Scientist: The target is a bacterial short chain dehydrogenase.

Its sequence is: MPDKVYVITGPTSGFGRRTALELAEHGTVVLVGRNAAKLDDVRSSIEGRGGKAVSVLCDLSDLTSVRRAVAQITELGLPITGVLNNAGIFPNRPGTNALG

The starting minibinder is: MFFIRIYEENGRLKIEAINEKGEVKTKSIPVKNSKLLPLDLPDSYVDIVLRAMLEYPGLSIGKFENDGKTLLVLIAYDEKEKEPRVIKVERLEN

Modelled complex:
Amino acid sequence: MPDKVYVITGPTSGFGRRTALELAEHGTVVLVGRNAAKLDDVRSSIEGRGGKAVSVLCDLSDLTSVRRAVAQITELGLPITGVLNNAGIFPNRPGTNALG
Amino acid sequence: MFFIRIYEENGRLKIEAINEKGEVKTKSIPVKNSKLLPLDLPDSYVDIVLRAMLEYPGLSIGKFENDGKTLLVLIAYDEKEKEPRVIKVERLEN
């Protein structure tokens, strides 16, 4: 069976973290978030359970950061099967909210 | 579409899709008496989201308050129509 690759944004806490851990049982998970240490924590949890994960830094409130992350993910050359946009929900137009 | 950003602006819900080349397409729909909420779902919804993600390669999740009711909205990107499409609306009991 071919490996599948899933991209998830907002994987570091709450529902996003739980979903990322479950996705890792179905394929390699690309973890997209704005805090490197929190991403590394989730990646370590996935790897400790025998899964595979890659961390990609991205602040979804900043289009320059988003474009960089897209380039990084594309350069991985992985066969992306699906993307879950769990983060990227802002009460106001992005770029004016420090937390995104 | 690769990444989706959702926010409210001028009484409209803005859905921005950012593709692999960094190009941005925005769909704007009017909203009435609705408020976009932080996404925080019970773990019981993980299976629902996973099933939808496996069916729809570009899935977004929105949580809204409307007239005291909380709604979960699943949004997928329709590659044929080149636009975001709501595929499911579910009322949450909170």
């Amino acid at each position: 069976m071919p490996d599948k690759v899933y991209v998830i944004t907002g994987p570091t806490s709450g529902f996003g973290r739980r979903t990322a851990l479950e996705l890792a049982e179905h394929g390699t998970v690309v973890l997209v978030g704005r805090n490197a240490a929190k991403l590394d924590d989730v990646r370590s949890s996935i790897e400790g359970r025998g899964g595979k994960a890659v961390s990609v830094l991205c602040d979804l409130s900043d289009l320059t950061s988003v474009r960089r992350a897209v380039a990084q993910i594309t350069e991985l050359g992985l066969p992306i099967t699906g993307v879950l946009n769990n983060a990227g929900i802002f009460p106001n137009r992005p770029g004016t909210n420090a937390l995104g | 579409m690769f990444f989706i950003r959702i926010y409210e602006e001028n009484g409209r819900l803005k859905i921005e899709a950012i593709n692999e080349k960094g190009e941005v397409k925005t769909k704007s729909i009017p909203v009435k008496n609705s408020k976009l909420l932080p996404l925080d779902l019970p773990d019981s919804y993980v299976d629902i989201v996973l099933r939808a993600m496996l069916e729809y390669p570009g899935l977004s999740i929105g949580k809204f308050e409307n007239d005291g009711k909380t709604l979960l909205v699943l949004i997928a990107y329709d590659e044929k129509e080149k636009e975001p499409r709501v595929i499911k609306v579910e009322r949450l009991e909170n």

Every structure here is modelled, and every effect on binding is predicted rather than measured.

The first candidate combines F3L and M53L in the binder. What happens?

Colleague: Phe3, on the first strand, touches the target's Val7, Thr9, Val32, Leu60, Val66, Val70 and Ile73. Met53, on the helix, meets target Leu23, Gly82, Val83 and Leu84. The candidate is a better predicted binder and becomes the reference. Leu3 keeps only Val66 and Val70, Leu53 adds target Tyr6, and binder Glu20 reaches target Thr74. Leucine may fit these hydrophobic surfaces more comfortably, but neither replacement can be credited separately.

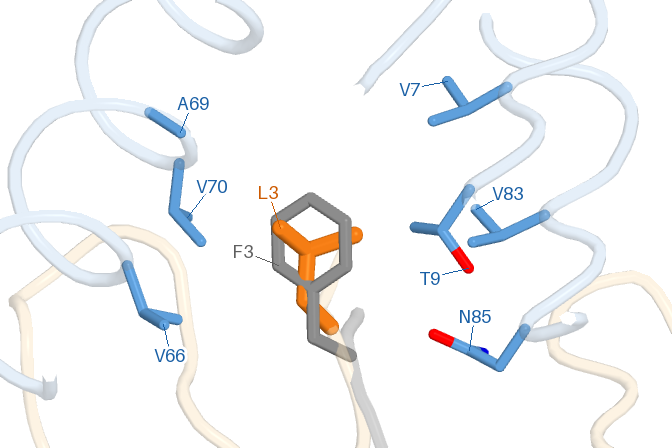
F3L, with the old side chain gray, the new one orange, and target residues including Val66 and Val70 blue. Dashes in these pictures mark polar contacts in a single prediction; the text counts only contacts that most of the models share.

Scientist: What about R5L, on the first strand?

Colleague: Arg5 hydrogen-bonds to the backbone of target Leu60 and lies against Phe90 and Pro94. Predicted binding is much weaker, so arginine stays. Leu5 only grazes target Leu60 and Pro91. Binder Ile6 also loses its backbone bonds to target Gly88 and Phe90, and binder Tyr7 leaves target Asn92. Arginine's reach and polar tip probably help hold this loop against the strand.

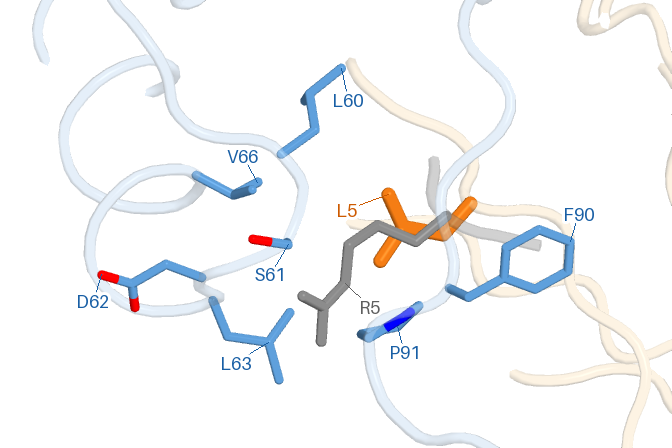
R5L beside target Leu60, Phe90 and Pro91.

Scientist: And F64Y, on the fourth strand?

Colleague: Phe64 has no lasting contact with the target. Predicted binding is essentially unchanged, and the reference stands. Tyr64 makes no lasting contact either, which may explain why its hydroxyl matters little, although binder Leu39 now touches target Ile89.

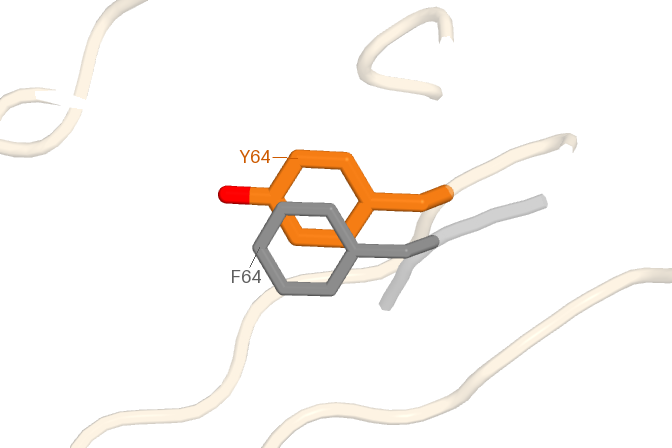
F64Y, with no target residue close enough to draw.

Scientist: What does I6L do?

Colleague: Ile6, on the first strand, pairs its backbone with those of target Gly88 and Phe90. The replacement is expected neither to help nor to hurt, and is dropped. Leu6 keeps both bonds and adds contact with target Ile89. A similarly sized side chain apparently supports the same pairing.

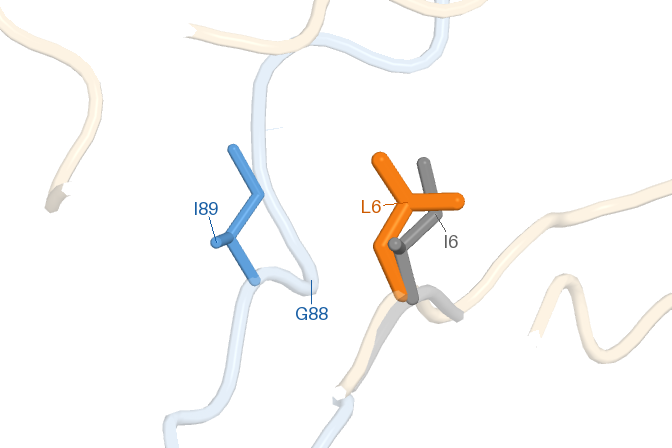
I6L beside target Gly88 and Ile89.

Scientist: How does I4N fare on that strand?

Colleague: Ile4 rests against target Asn85 and hydrogen-bonds to it through its own backbone. Predicted binding is about the same, so isoleucine remains. Asn4 preserves both interactions, plausibly because a backbone bond doesn't require a hydrophobic side chain.

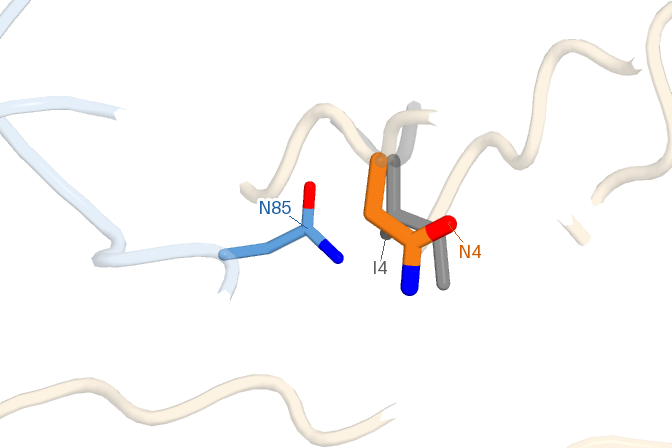
I4N beside target Asn85.

Scientist: Suppose L39V is combined with F64Y?

Colleague: Leu39, in a loop, touches target Asn86, while Phe64 has no regular target partner. Predicted binding stays level, and neither replacement is kept. The shorter Val39 just brushes target Asn86 and Ile89, and Tyr64 remains uninvolved. Leucine's contact seems dispensable.

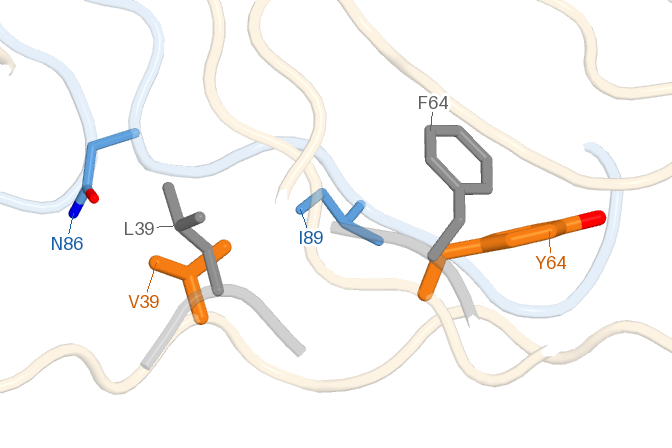
L39V and F64Y, with target Asn86 and Ile89.

Scientist: What happens with I6A?

Colleague: Ile6 supplies those backbone bonds to target Gly88 and Phe90. This candidate is a poorer predicted binder and is set aside. Ala6 retains the bonds, but binder Arg5 loses contact with target Phe90. Since leucine is tolerated, bulk here may help position the neighboring residues.

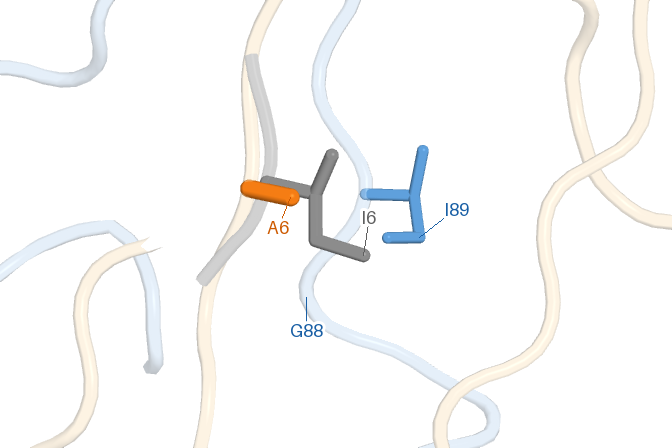
I6A beside target Gly88 and Ile89.

Scientist: And L39V together with G58I?

Colleague: Leu39 contacts target Asn86, and Gly58, on the fourth strand, skims target Val83. Predicted binding is stronger, and both replacements enter the reference. Val39 lightly touches target Asn86 and Ile89, and Ile58 only brushes Val83 and Asn85, so contacts don't explain the gain. The earlier neutral pair containing L39V hints at G58I, perhaps because isoleucine favors a strand more than flexible glycine does, but G58I isn't tested alone.

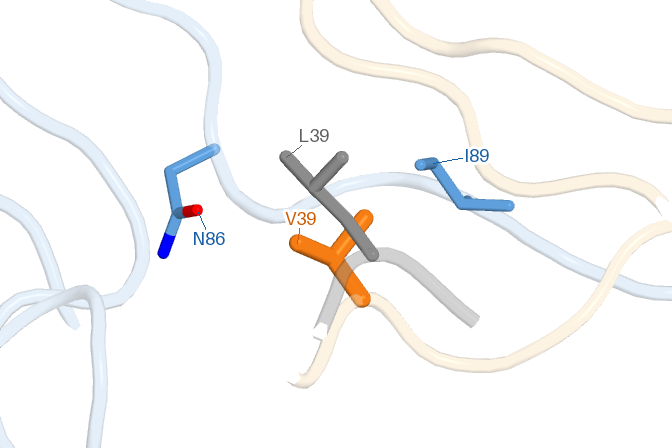
L39V beside target Asn86 and Ile89.

Scientist: What about S34I?

Colleague: Ser34 sits in a binder loop without consistent target contact. The candidate is a better predicted binder and becomes the reference. Ile34 has no consistent contact either, so the interface offers no explanation. An effect on the loop's shape is one possibility.

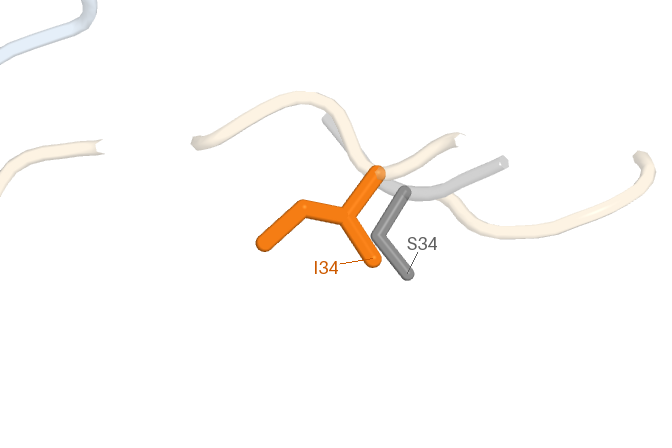
S34I, with no target residue near enough to show.

Scientist: How do D43E and S60L do together?

Colleague: Asp43, on the helix, forms a salt bridge with target Arg18. Ser60, on the fourth strand, grazes target Asn85. The pair is expected to hurt and isn't kept. Glu43 touches Arg18 without the bridge, while Leu60 presses against Asn85. Binder Val39 gains target Ile89, and binder Val46 gains Arg18 and Thr19, but binder Arg5 and Tyr45 lose target Leu63 and Phe15, respectively. The lost bridge or the added bulk could be responsible, and this pair can't distinguish them.

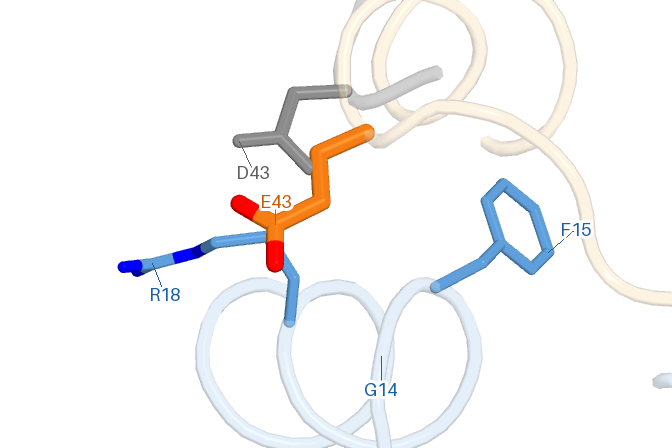
D43E beside target Gly14, Phe15 and Arg18.

Scientist: What does I61R do on the fourth strand?

Colleague: Ile61 nestles against target Phe15, Leu84 and Asn86 and pairs its backbone with Asn85. Predicted binding is far weaker, so isoleucine stays. Arg61 keeps Phe15 and the backbone bond and hydrogen-bonds to Asn86, but loses Leu84. Binder Tyr45 also leaves target Phe15. New hydrogen bonds from binder Asp40 and Ser60, and contact between binder Leu36 and target Phe90, don't compensate. The likely cost is placing a charge on a hydrophobic patch.

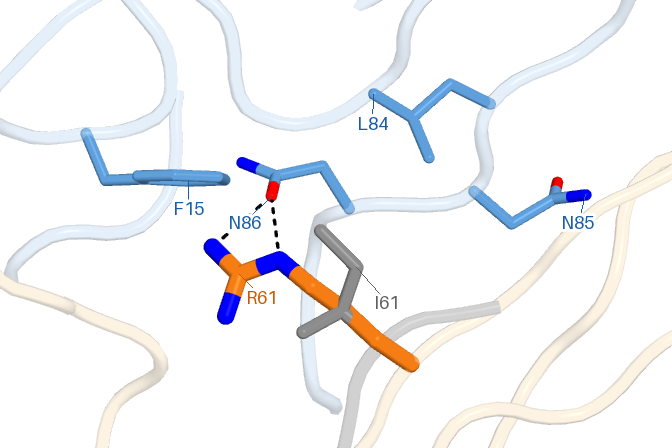
I61R among target Phe15, Leu84, Asn85 and Asn86.

Scientist: And F2K with I4W?

Colleague: Phe2, in the opening loop, now only skims target Val83 and Asn85, while Ile4 touches and bonds to Asn85. This is a much poorer predicted binder, and the reference holds. Lys2 and Trp4 make the same contacts as before, leaving the drop unexplained. The new charge or the large ring might disturb the binder's own packing.

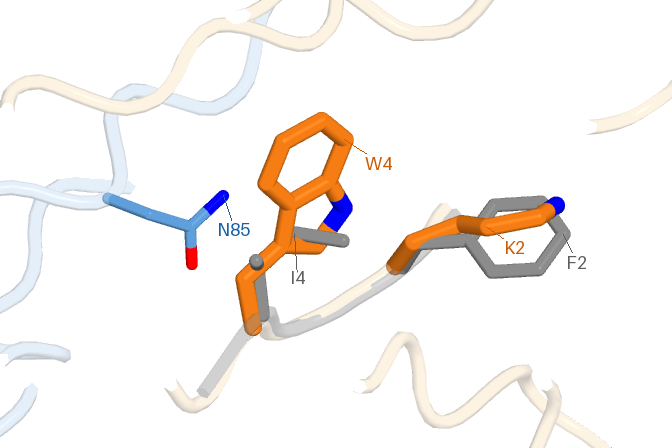
I4W and F2K, with target Asn85.

Scientist: What comes of R5Y plus L53I?

Colleague: Arg5 bonds to target Leu60's backbone and touches Leu63, Phe90 and Pro94. Leu53 currently meets target Tyr6 and Gly82. The pair is expected to hurt greatly and is discarded. Tyr5 keeps Leu63, Phe90 and Pro94 and adds Gly88, but loses the hydrogen bond. Ile53 trades Gly82 for Val83 and Leu84, and binder Val24 leaves target Leu63. R5L loses the same bond, making it a plausible cause, though L53I may contribute.

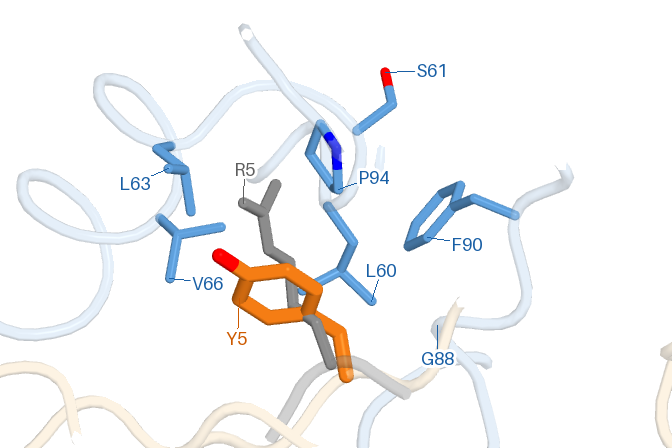
R5Y among target Leu60, Leu63, Gly88, Phe90 and Pro94.

Scientist: How about L41I?

Colleague: Leu41, in a loop, leans on target Phe15. Predicted binding is comparable, and leucine is retained. Ile41 still covers Phe15, which may be enough, even though binder Asp43 loses its salt bridge and binder Tyr45 loses Phe15. Binder Val46 gains contact with target Arg18.

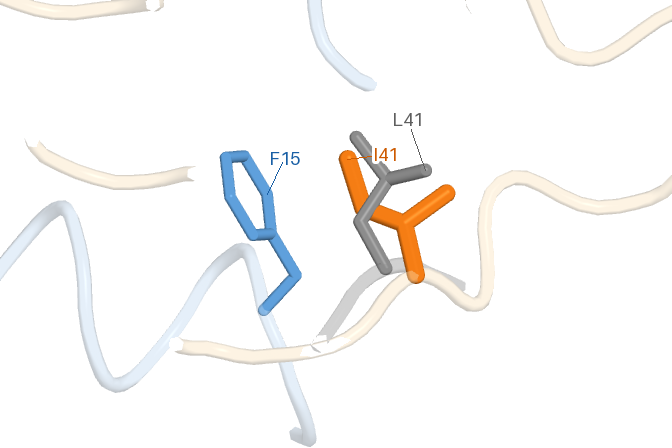
L41I beside target Phe15.

Scientist: What does D43E do alone?

Colleague: Asp43 lies against target Arg18 and forms the salt bridge. Predicted binding hardly changes, so aspartate remains. The longer Glu43 keeps the contact without the bridge, suggesting the bridge is dispensable. The earlier paired loss therefore points to S60L, alone or in combination with D43E.

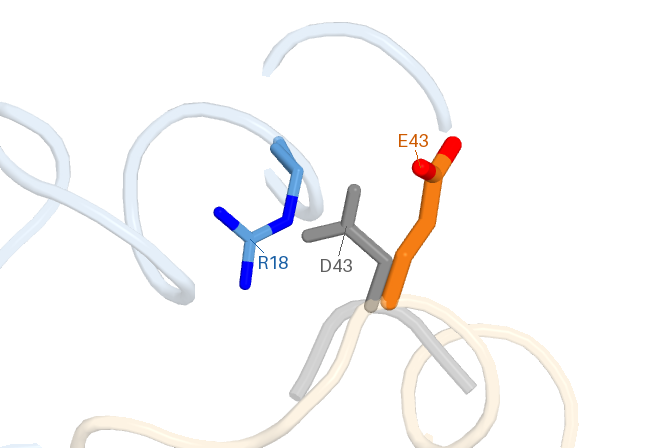
D43E beside target Arg18.

Scientist: And E9Y with E20Q?

Colleague: Glu9, on the first strand, forms a salt bridge with target Arg93, and Glu20, in a loop, touches target Thr74. The expected effect is neutral, and neither is adopted. Tyr9 rests against Arg93, while Gln20 keeps Thr74. An aromatic ring against arginine may substitute for the charge pair.

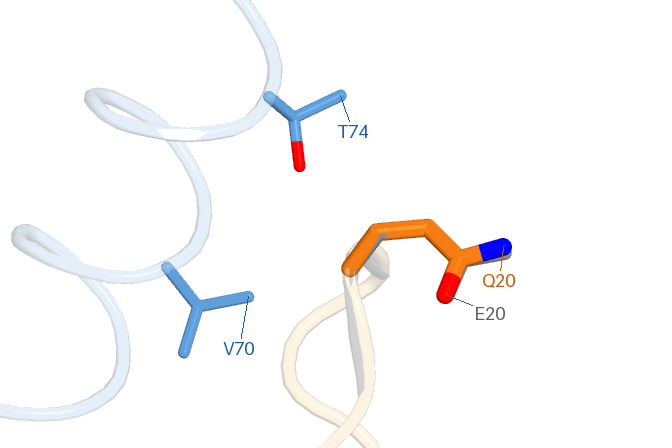
E20Q beside target Val70 and Thr74.

Scientist: Which design is best overall?

Colleague: The reference carrying F3L, S34I, L39V, M53L and G58I. It is a far better predicted binder than the start, and its interface is modelled with confidence.

Its sequence is: MFLIRIYEENGRLKIEAINEKGEVKTKSIPVKNIKLLPVDLPDSYVDIVLRALLEYPILSIGKFENDGKTLLVLIAYDEKEKEPRVIKVERLEN

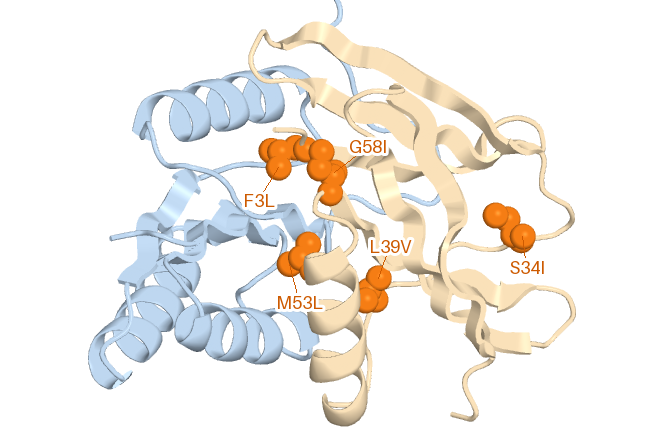
The final complex, with the target pale blue, the binder pale orange, and side chains that differ from the start as orange spheres.

Scientist: What does this target want from a binder?

Colleague: The predictions favor backbone pairing at two sites: binder Ile6 with target Gly88 and Phe90, and binder Pro57, Leu59 and Ile61 with target Val83 and Asn85. They favor arginine at binder position 5, reaching target Leu60's backbone, and a side chain the size of isoleucine or leucine at 6.

Hydrophobic contacts surround that pairing. Binder Leu41, Val46, Val49 and Ile61 cover target Phe15, with the last two also meeting Leu84, while binder Leu3, Ile18 and Val24 line the target helix bearing Leu63, Val66 and Val70. Leucines at binder positions 3 and 53 are favored as a pair, as are Val39 with Ile58, and Ile34 is expected to help without steady target contact.

The salt bridges to target Arg18 and Arg93 each look negotiable. The predictions argue against leucine at binder position 5, alanine at 6 and arginine at 61, and against the pairs F2K with I4W, R5Y with L53I, and D43E with S60L.